# A nanobody against the strands and helices of a DUF448 protein

A phenylalanine sits on a strand of our target, a bacterial DUF448 domain-containing protein, offering its aromatic ring to a binder. Around it lie other hydrophobic side chains, several acidic residues and stretches of loop and helix. The binder is a nanobody of 119 residues.

Target sequence: MPNRSSKAGHIPQRTCVVCRKKSDKRKLMRFVLLDFEIVFDLNCDIKKRGYYVCDDNNCLQKLEKRVKKILRGRS

Starting nanobody: QVQLVESGGGLVQAGGSLRLSCAASGSIDYPIENGWYRQAPGKQRELVATIGLLGTPRYADSVKGRFTISRDNAKNTVYLQMNSLKPEDTAVYYCRHITFRNRVEYDYWGQGTQVTVSS

Co-folded model of the target and the binder:
Amino acid sequence: MPNRSSKAGHIPQRTCVVCRKKSDKRKLMRFVLLDFEIVFDLNCDIKKRGYYVCDDNNCLQKLEKRVKKILRGRS
Amino acid sequence: QVQLVESGGGLVQAGGSLRLSCAASGSIDYPIENGWYRQAPGKQRELVATIGLLGTPRYADSVKGRFTISRDNAKNTVYLQMNSLKPEDTAVYYCRHITFRNRVEYDYWGQGTQVTVSS
């Protein structure tokens, strides 16, 4: 059995940047933006702002365009 | 399973050009990084070029300005345009795909294509 301890019964929710569906954080792929590139960080080791995307080809195919919009909005 | 097939290698005169292609066949795990590596006889395999999801290219110093990496996601194919070829570019060229499937990172290599540049 997986040893997952959530005393409050709370599992964080995150939103896919492409399809905007809210899901359990553990069902999404976390990535960060480094040096104008997408860097996936599924173990949450990188201490930078995290973004999330579905593990789904429809979302992944659109990820480039979506991230370029995000980068323009931050400038 | 993804299989990578390189093509476009061959014999070319110094100063000439070649375009390598690497097509992925099999299941479609979306690649997060594509790359080209090369290995000359008796030498270690070395990085030539990479391209990330946002299309940011990176090149070894020895090929900058002469080689261009590109990717066609619709065809699951990565390309290496090699211009101004030199005899020292002679090597077996391998393509590499780094991808995810079910949240696990996978690293795939092609079997290689020979490039020979004659003086």

Every structure and effect here comes from computer prediction, and none has been measured. Numbering runs sequentially along each chain, without an antibody scheme. Each variant is a set of one or more nanobody substitutions, built on and compared with the best design so far, called the reference.

## CDR3 and the edge of CDR1

Problem: How does F100N rate as a modification to binding?

Solution: Harmful, most likely, according to the prediction. Phe100 in CDR3 rests against the target's Met29, Phe40 and Leu42, whereas the asparagine variant has no reliable pose. A small polar amide is probably a poor partner for this greasy patch.

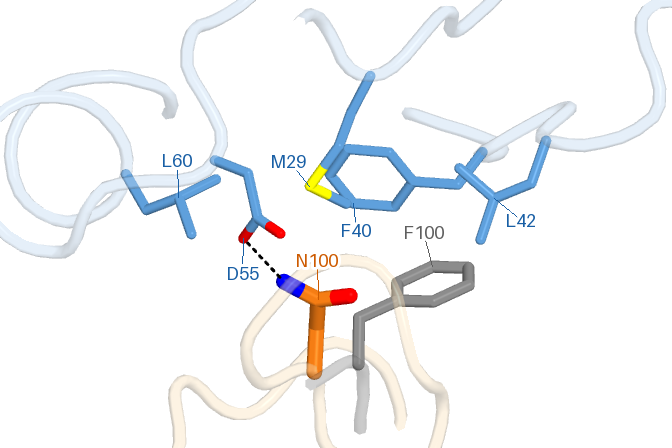
F100N beside target Met29, Phe40 and Leu42, with the old side chain in gray, the new one in orange and target residues in blue. Dashes in these pictures mark polar contacts in a single prediction; a bond that most other predictions lack is treated as absent in the text.

Problem: Is I28K a good idea or a bad idea for binding?

Solution: Neither, really, as predicted binding holds steady. Ile28 in CDR1 has no consistent partner, and lysine only grazes target Asn57. The reference stays.

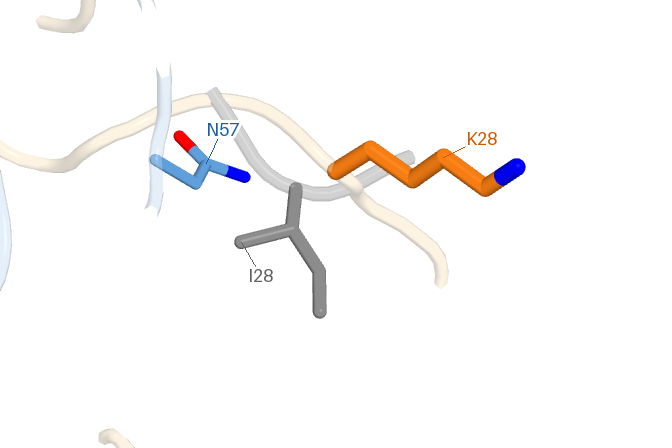
I28K near target Asn57.

Problem: Does the R103W variant show enhanced affinity over the reference?

Solution: No, predicted affinity is diminished. Arg103 in CDR3 hydrogen-bonds to the backbone of target Arg26 and Leu28, leans on Arg26 and Leu42, and bonds through its own backbone to Asp55. With tryptophan, the model cannot place the binder confidently. A rigid indole likely cannot copy arginine's flexible reach toward backbone carbonyls.

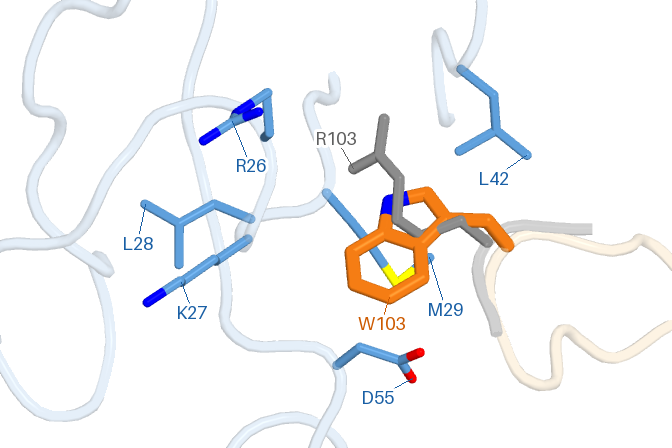
R103W with target Arg26, Leu28, Leu42 and Asp55.

## CDR2 and the neighboring loops

Problem: Does L53V weaken binding?

Solution: No, modelled binding looks unaffected. Leu53 in CDR2 makes a backbone hydrogen bond to target Glu37 and nestles against Ile38 and Phe40. The shorter valine keeps the bond and Ile38 but trades Phe40 for Glu64, apparently an even exchange. Leucine stays.

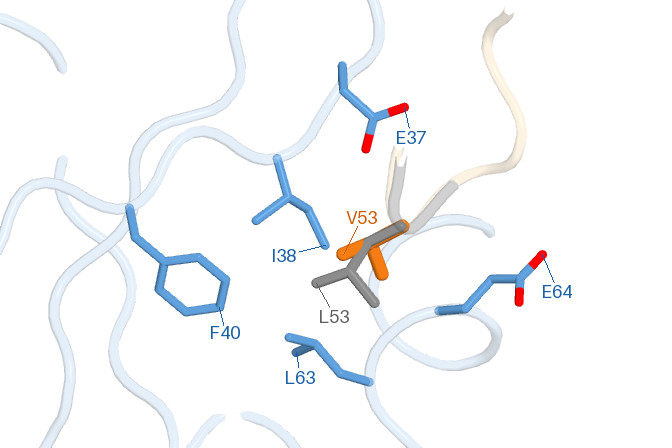
L53V among target Glu37, Ile38, Phe40 and Glu64.

Problem: True or false: would L53I + P57A cost the binder some of its binding?

Solution: False; it is predicted to gain binding, and this variant becomes the reference. Ile53 keeps the Glu37 bond and reaches target Ile38, Phe40 and Glu64 together, combining the contacts of leucine and valine. Binder position 57, also in CDR2, has no steady contact as proline or alanine. Isoleucine's fit is a plausible explanation, but removing proline could also help by relaxing the loop.

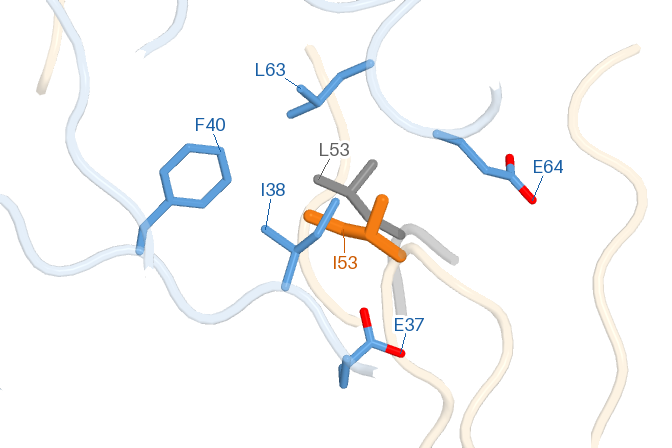
L53I among target Glu37, Ile38, Phe40 and Glu64.

Problem: Does G52P + N102Q + R103G confer improved recognition of the target?

Solution: No, predicted recognition worsens sharply, and no dependable pose emerges. In the reference, Gly52 in CDR2 skims target Glu37, Asn102 in CDR3 skims Asp55, and Arg103 bonds to the target backbone. Glycine removes that bonding side chain, while proline may distort CDR2. The blame cannot be divided among the three.

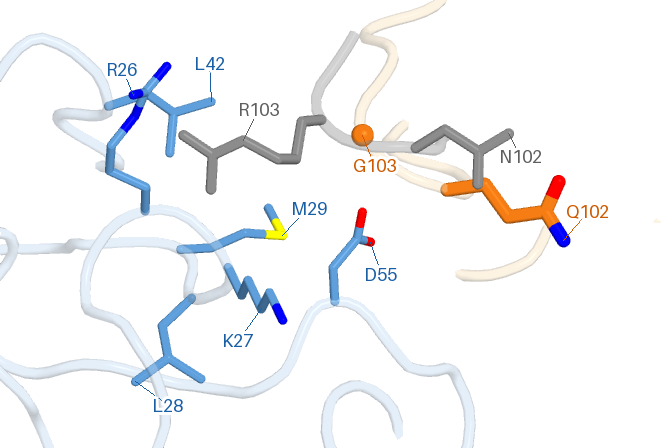
R103G and N102Q laid onto the earlier design's pose, near target Arg26, Leu28 and Asp55.

Problem: How does Y30F rate as a change to binding?

Solution: Most likely neutral, the model suggests. Tyr30 in CDR1 lies against Leu60 and Gln61 on a target helix and hydrogen-bonds to the Leu60 backbone. Phenylalanine, lacking the hydroxyl, keeps only the Leu60 packing, so the ring seems to be enough. Tyrosine stays.

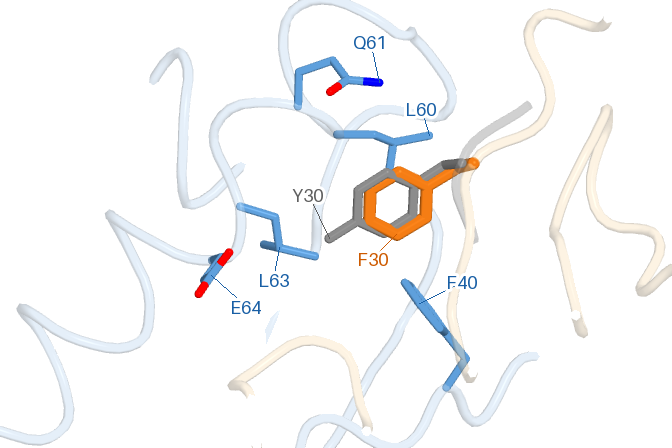
Y30F beside target Phe40, Leu60 and Gln61.

Problem: I53P + R58S: good idea or bad idea?

Solution: Bad idea; predicted binding drops steeply, and the pose becomes uncertain. Ile53 supplies hydrophobic packing and a backbone bond to target Glu37, while Arg58, further along CDR2, only brushes Asp35. Proline lacks an amide hydrogen and restricts the backbone, making it the likelier culprit, though serine's share is unknown.

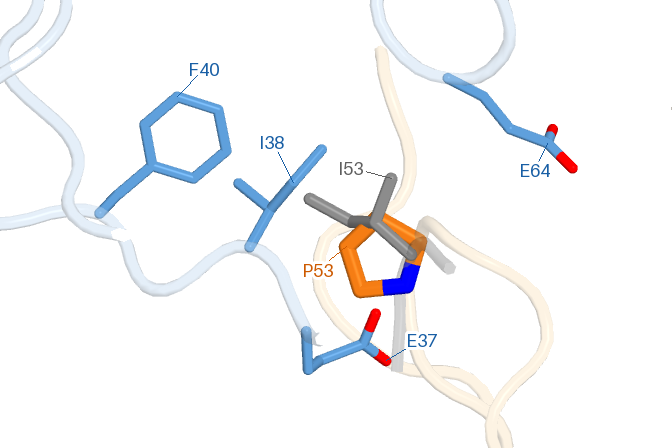
I53P among target Glu37, Ile38, Phe40 and Glu64.

## CDR3 over the target's methionine

Problem: Does the F100L variant show enhanced affinity over the reference?

Solution: Yes, predicted affinity is greatly enhanced, making this the new reference. Leu100 keeps target Met29 and Phe40 but gives up Leu42. Meanwhile, binder Tyr30 gains Phe40 and Arg103 gains Met29. Leucine is still hydrophobic but less bulky than phenylalanine, which may let its neighbors settle closer.

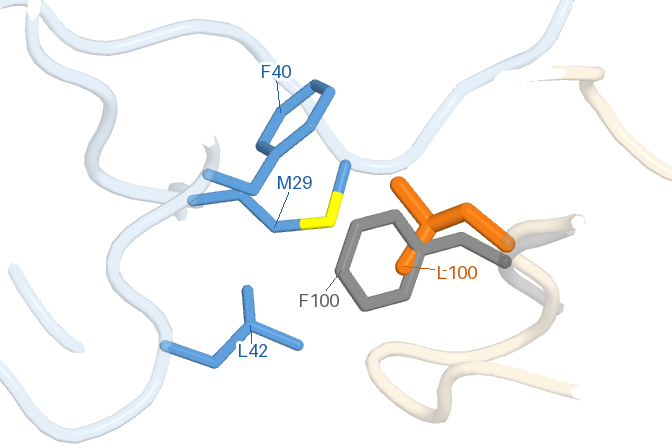
F100L against target Met29, Phe40 and Leu42.

Problem: Does L100T + E105M weaken binding?

Solution: Yes, in the prediction it does. Thr100 holds target Met29 but loses Phe40. Met105 in CDR3 rests on Leu42, where glutamate only grazed Leu42 and Phe40. Binder Asn102 gains a backbone bond to Asp55, but Tyr30 loses Phe40 and Arg103 loses its bond to Leu28. Threonine may be too short and polar for the patch, although methionine could contribute to the loss.

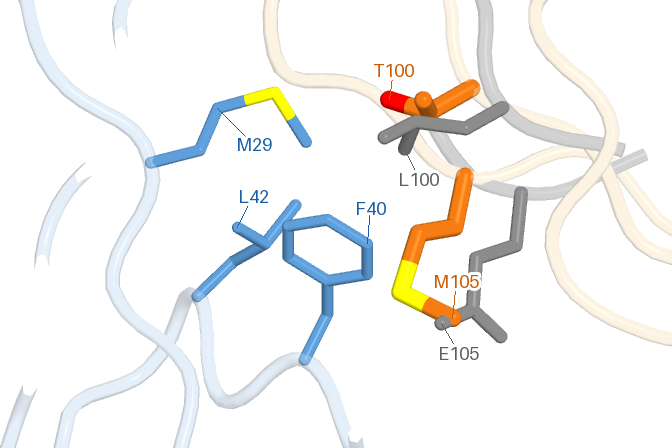
L100T and E105M beside target Met29, Phe40 and Leu42.

Problem: True or false: would R103E cost the binder some binding?

Solution: True, the model expects binding to be lost. Glu103 still touches target Met29 and Asp55 and adds a backbone bond to Asp55, but arginine's bonds to the Arg26 and Leu28 backbone disappear. A carboxylate cannot donate hydrogen bonds to carbonyls, and its negative charge sits close to that of Asp55. Both probably hurt.

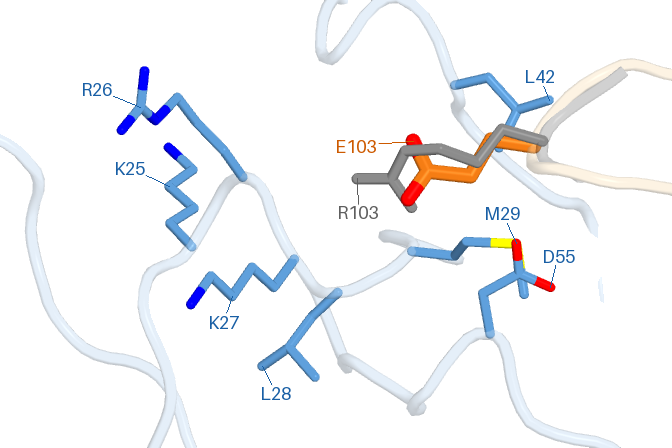
R103E with target Arg26, Leu28, Met29 and Asp55.

## Around the rim of the interface

Problem: Does D29G + Y30F + N102H confer improved recognition?

Solution: No, predicted recognition is essentially unchanged, so the reference stays. Binder position 29 in CDR1 has no steady contact either way. Phe30 keeps target Phe40 and Leu60 without tyrosine's hydrogen bond, and His102 grazes Asp55 as asparagine does. Binder Leu54 picks up a backbone bond to Lys68, with no evident net benefit.

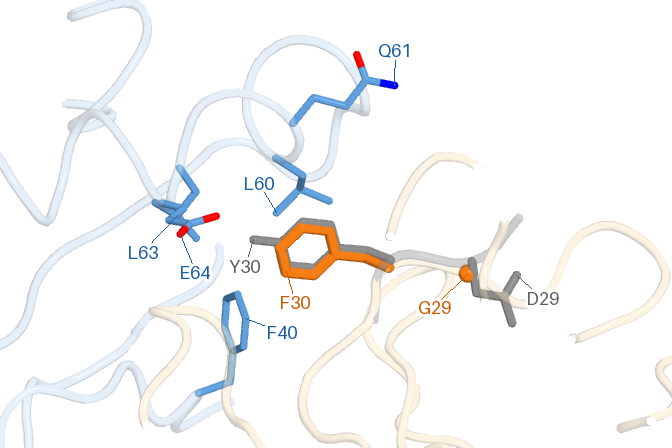
Y30F and D29G, with target Phe40, Leu60 and Gln61.

Problem: How does I32V + N34E + L100F rate as a modification?

Solution: Most likely harmful, by the model's estimate. In CDR1, Val32 touches target Phe40 as isoleucine does, and binder position 34 stays out of steady contact. Phe100 regains Leu42, but binder Tyr30 loses Phe40 and its Leu60 bond, and Arg103 loses Met29. New contacts with target Asn57, Gln61 and Asp55 evidently do not compensate. This largely mirrors F100L, so the returning ring is the main suspect.

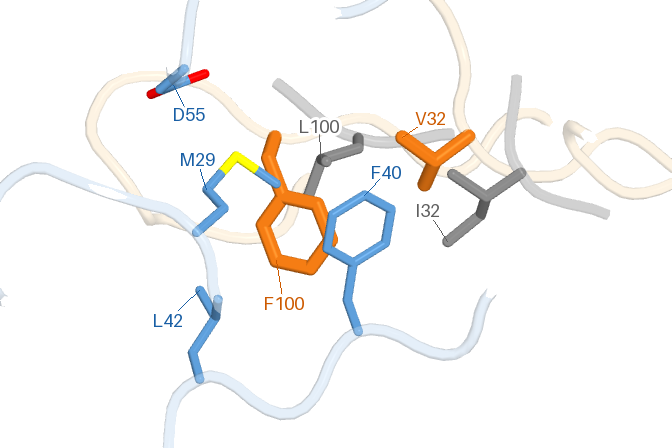
L100F and I32V beside target Met29, Phe40 and Leu42.

Problem: Is D29G alone a good idea or a bad one?

Solution: Neither; computed binding holds steady. The binder's aspartate has no lasting target contact, nor does glycine, so there seems little to gain or lose. Asp29 stays.

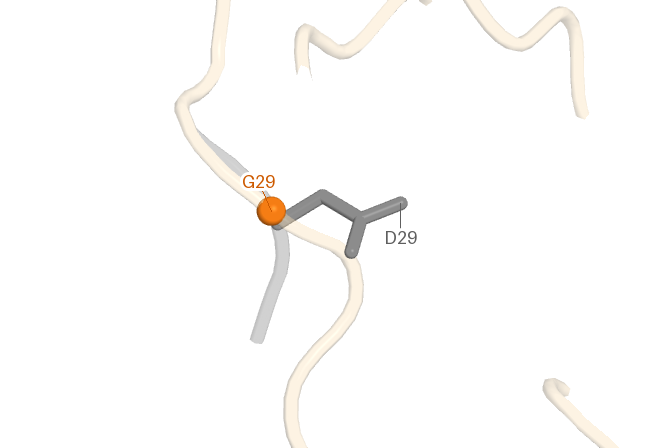
D29G, with no target residue close enough to be drawn.

Problem: Does the G52L + N102L + V104L variant show enhanced affinity?

Solution: No, modelled affinity is diminished. Leu52 presses on target Glu37, which glycine only skims, and Leu102 makes a backbone bond to Asp55. In CDR3, Leu104 loses valine's light touch on Leu42. Binder Tyr30 and Thr56 also lose their bonds to the backbone of target Leu60 and Phe36, respectively. Bulk at position 52 may displace CDR2, but no variant tests it alone.

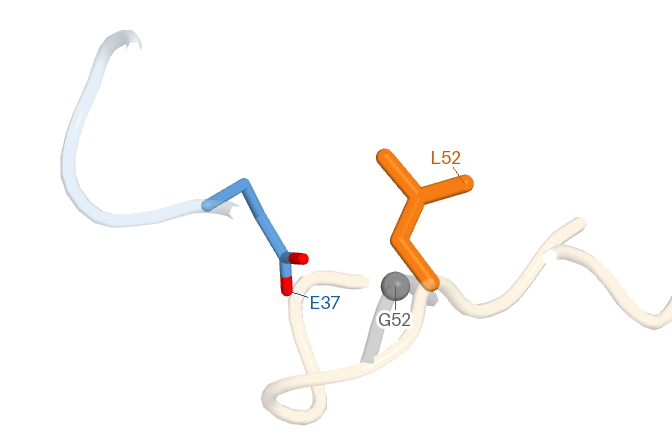
G52L beside target Glu37.

Problem: Does Y30F + N102H weaken binding?

Solution: No, predicted binding looks unaffected. Phe30 again keeps target Phe40 and Leu60 while dropping the hydrogen bond, and His102 only brushes Asp55, like asparagine. The hydroxyl still appears dispensable, and the reference is retained.

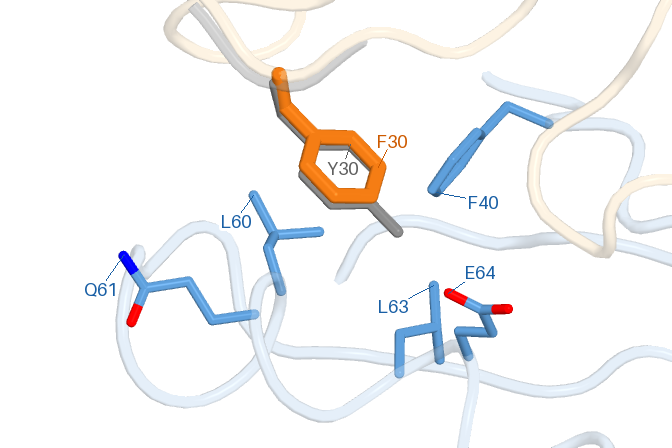
Y30F beside target Phe40, Leu60 and Gln61.

Problem: True or false: would D29G + R101Y cost the binder some binding?

Solution: False; binding is expected to be retained, with no gain to carry forward. Neither binder position 29 nor position 101 in CDR3 steadily touches the target, before or after. Binder Thr56 stops leaning on target Glu37, at no apparent cost.

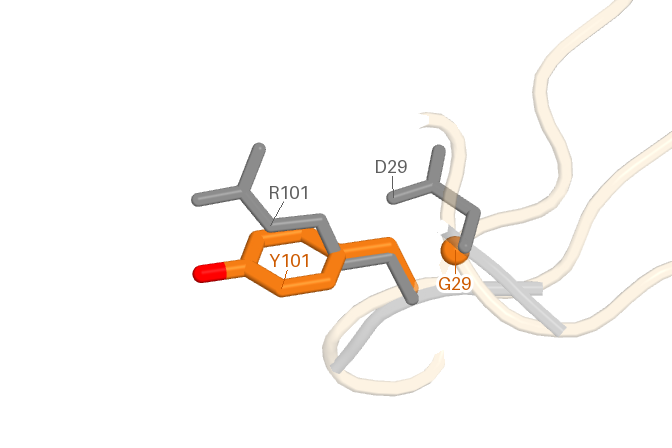
D29G and R101Y, with no target residue near enough to be drawn.

Problem: Does P31I + N102H + R103K confer improved recognition of the target?

Solution: Yes, predicted recognition improves, and this becomes the reference. Lys103 preserves arginine's bonds to the target's Arg26 and Leu28 backbone and its Met29 contact, though it no longer rests on Asp55. Binder Leu100 now reaches Leu42. His102 still grazes Asp55, and position 31 in CDR1 has no steady contact as proline or isoleucine. A slimmer cation or a freer CDR1 might help, but the contacts do not single out a cause.

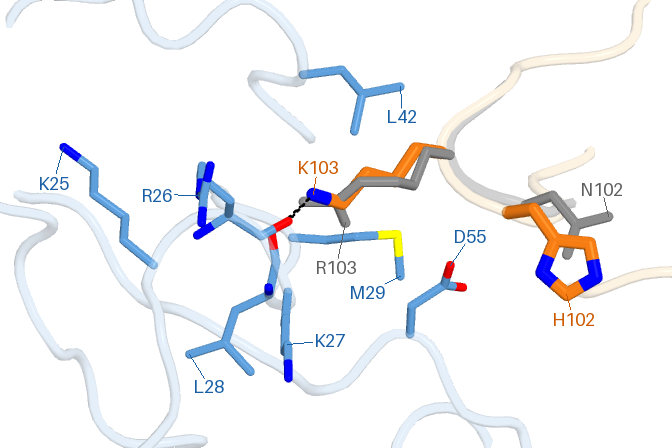
R103K and N102H with target Arg26, Leu28, Met29 and Asp55.

## The whole interface

That last reference is the best design overall, carrying P31I + L53I + P57A + F100L + N102H + R103K. It has a confidently modelled interface and is predicted to bind far better than the starting nanobody.

Final nanobody: QVQLVESGGGLVQAGGSLRLSCAASGSIDYIIENGWYRQAPGKQRELVATIGILGTARYADSVKGRFTISRDNAKNTVYLQMNSLKPEDTAVYYCRHITLRHKVEYDYWGQGTQVTVSS

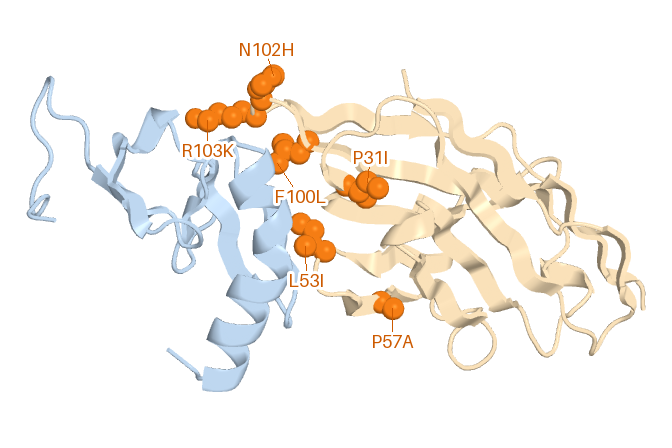
The final complex, with the target in pale blue, the binder in pale orange and the side chains that differ from the start as orange spheres.

The predictions favor a hydrophobic cluster around target Phe40, supplied by binder positions 30, 32, 53 and 100. Position 100 does best with leucine, which also covers target Met29 and Leu42; phenylalanine and the polar options fare worse. Position 30 accepts either tyrosine or phenylalanine against target Leu60.

In CDR2, they favor an aliphatic residue at position 53 that keeps the backbone bond to target Glu37. In the final model, binder Leu54 lies against target Ile38 and the helix bearing Val67, Thr56 bonds to Phe36 and Glu37, and Arg58 forms a salt bridge with Asp35, although none of these three is tested alone. At position 103, the predictions favor a long, positively charged hydrogen-bond donor, lysine or arginine, aimed at the backbone of target Arg26 and Leu28.

Binder positions 28, 29 and 101 look tolerant of the changes tried. What the predictions discourage is an acid or a bulky ring at 103 and, on the weaker evidence of combined substitutions, glycine at 103, proline at 52 or 53, and leucine in place of Gly52.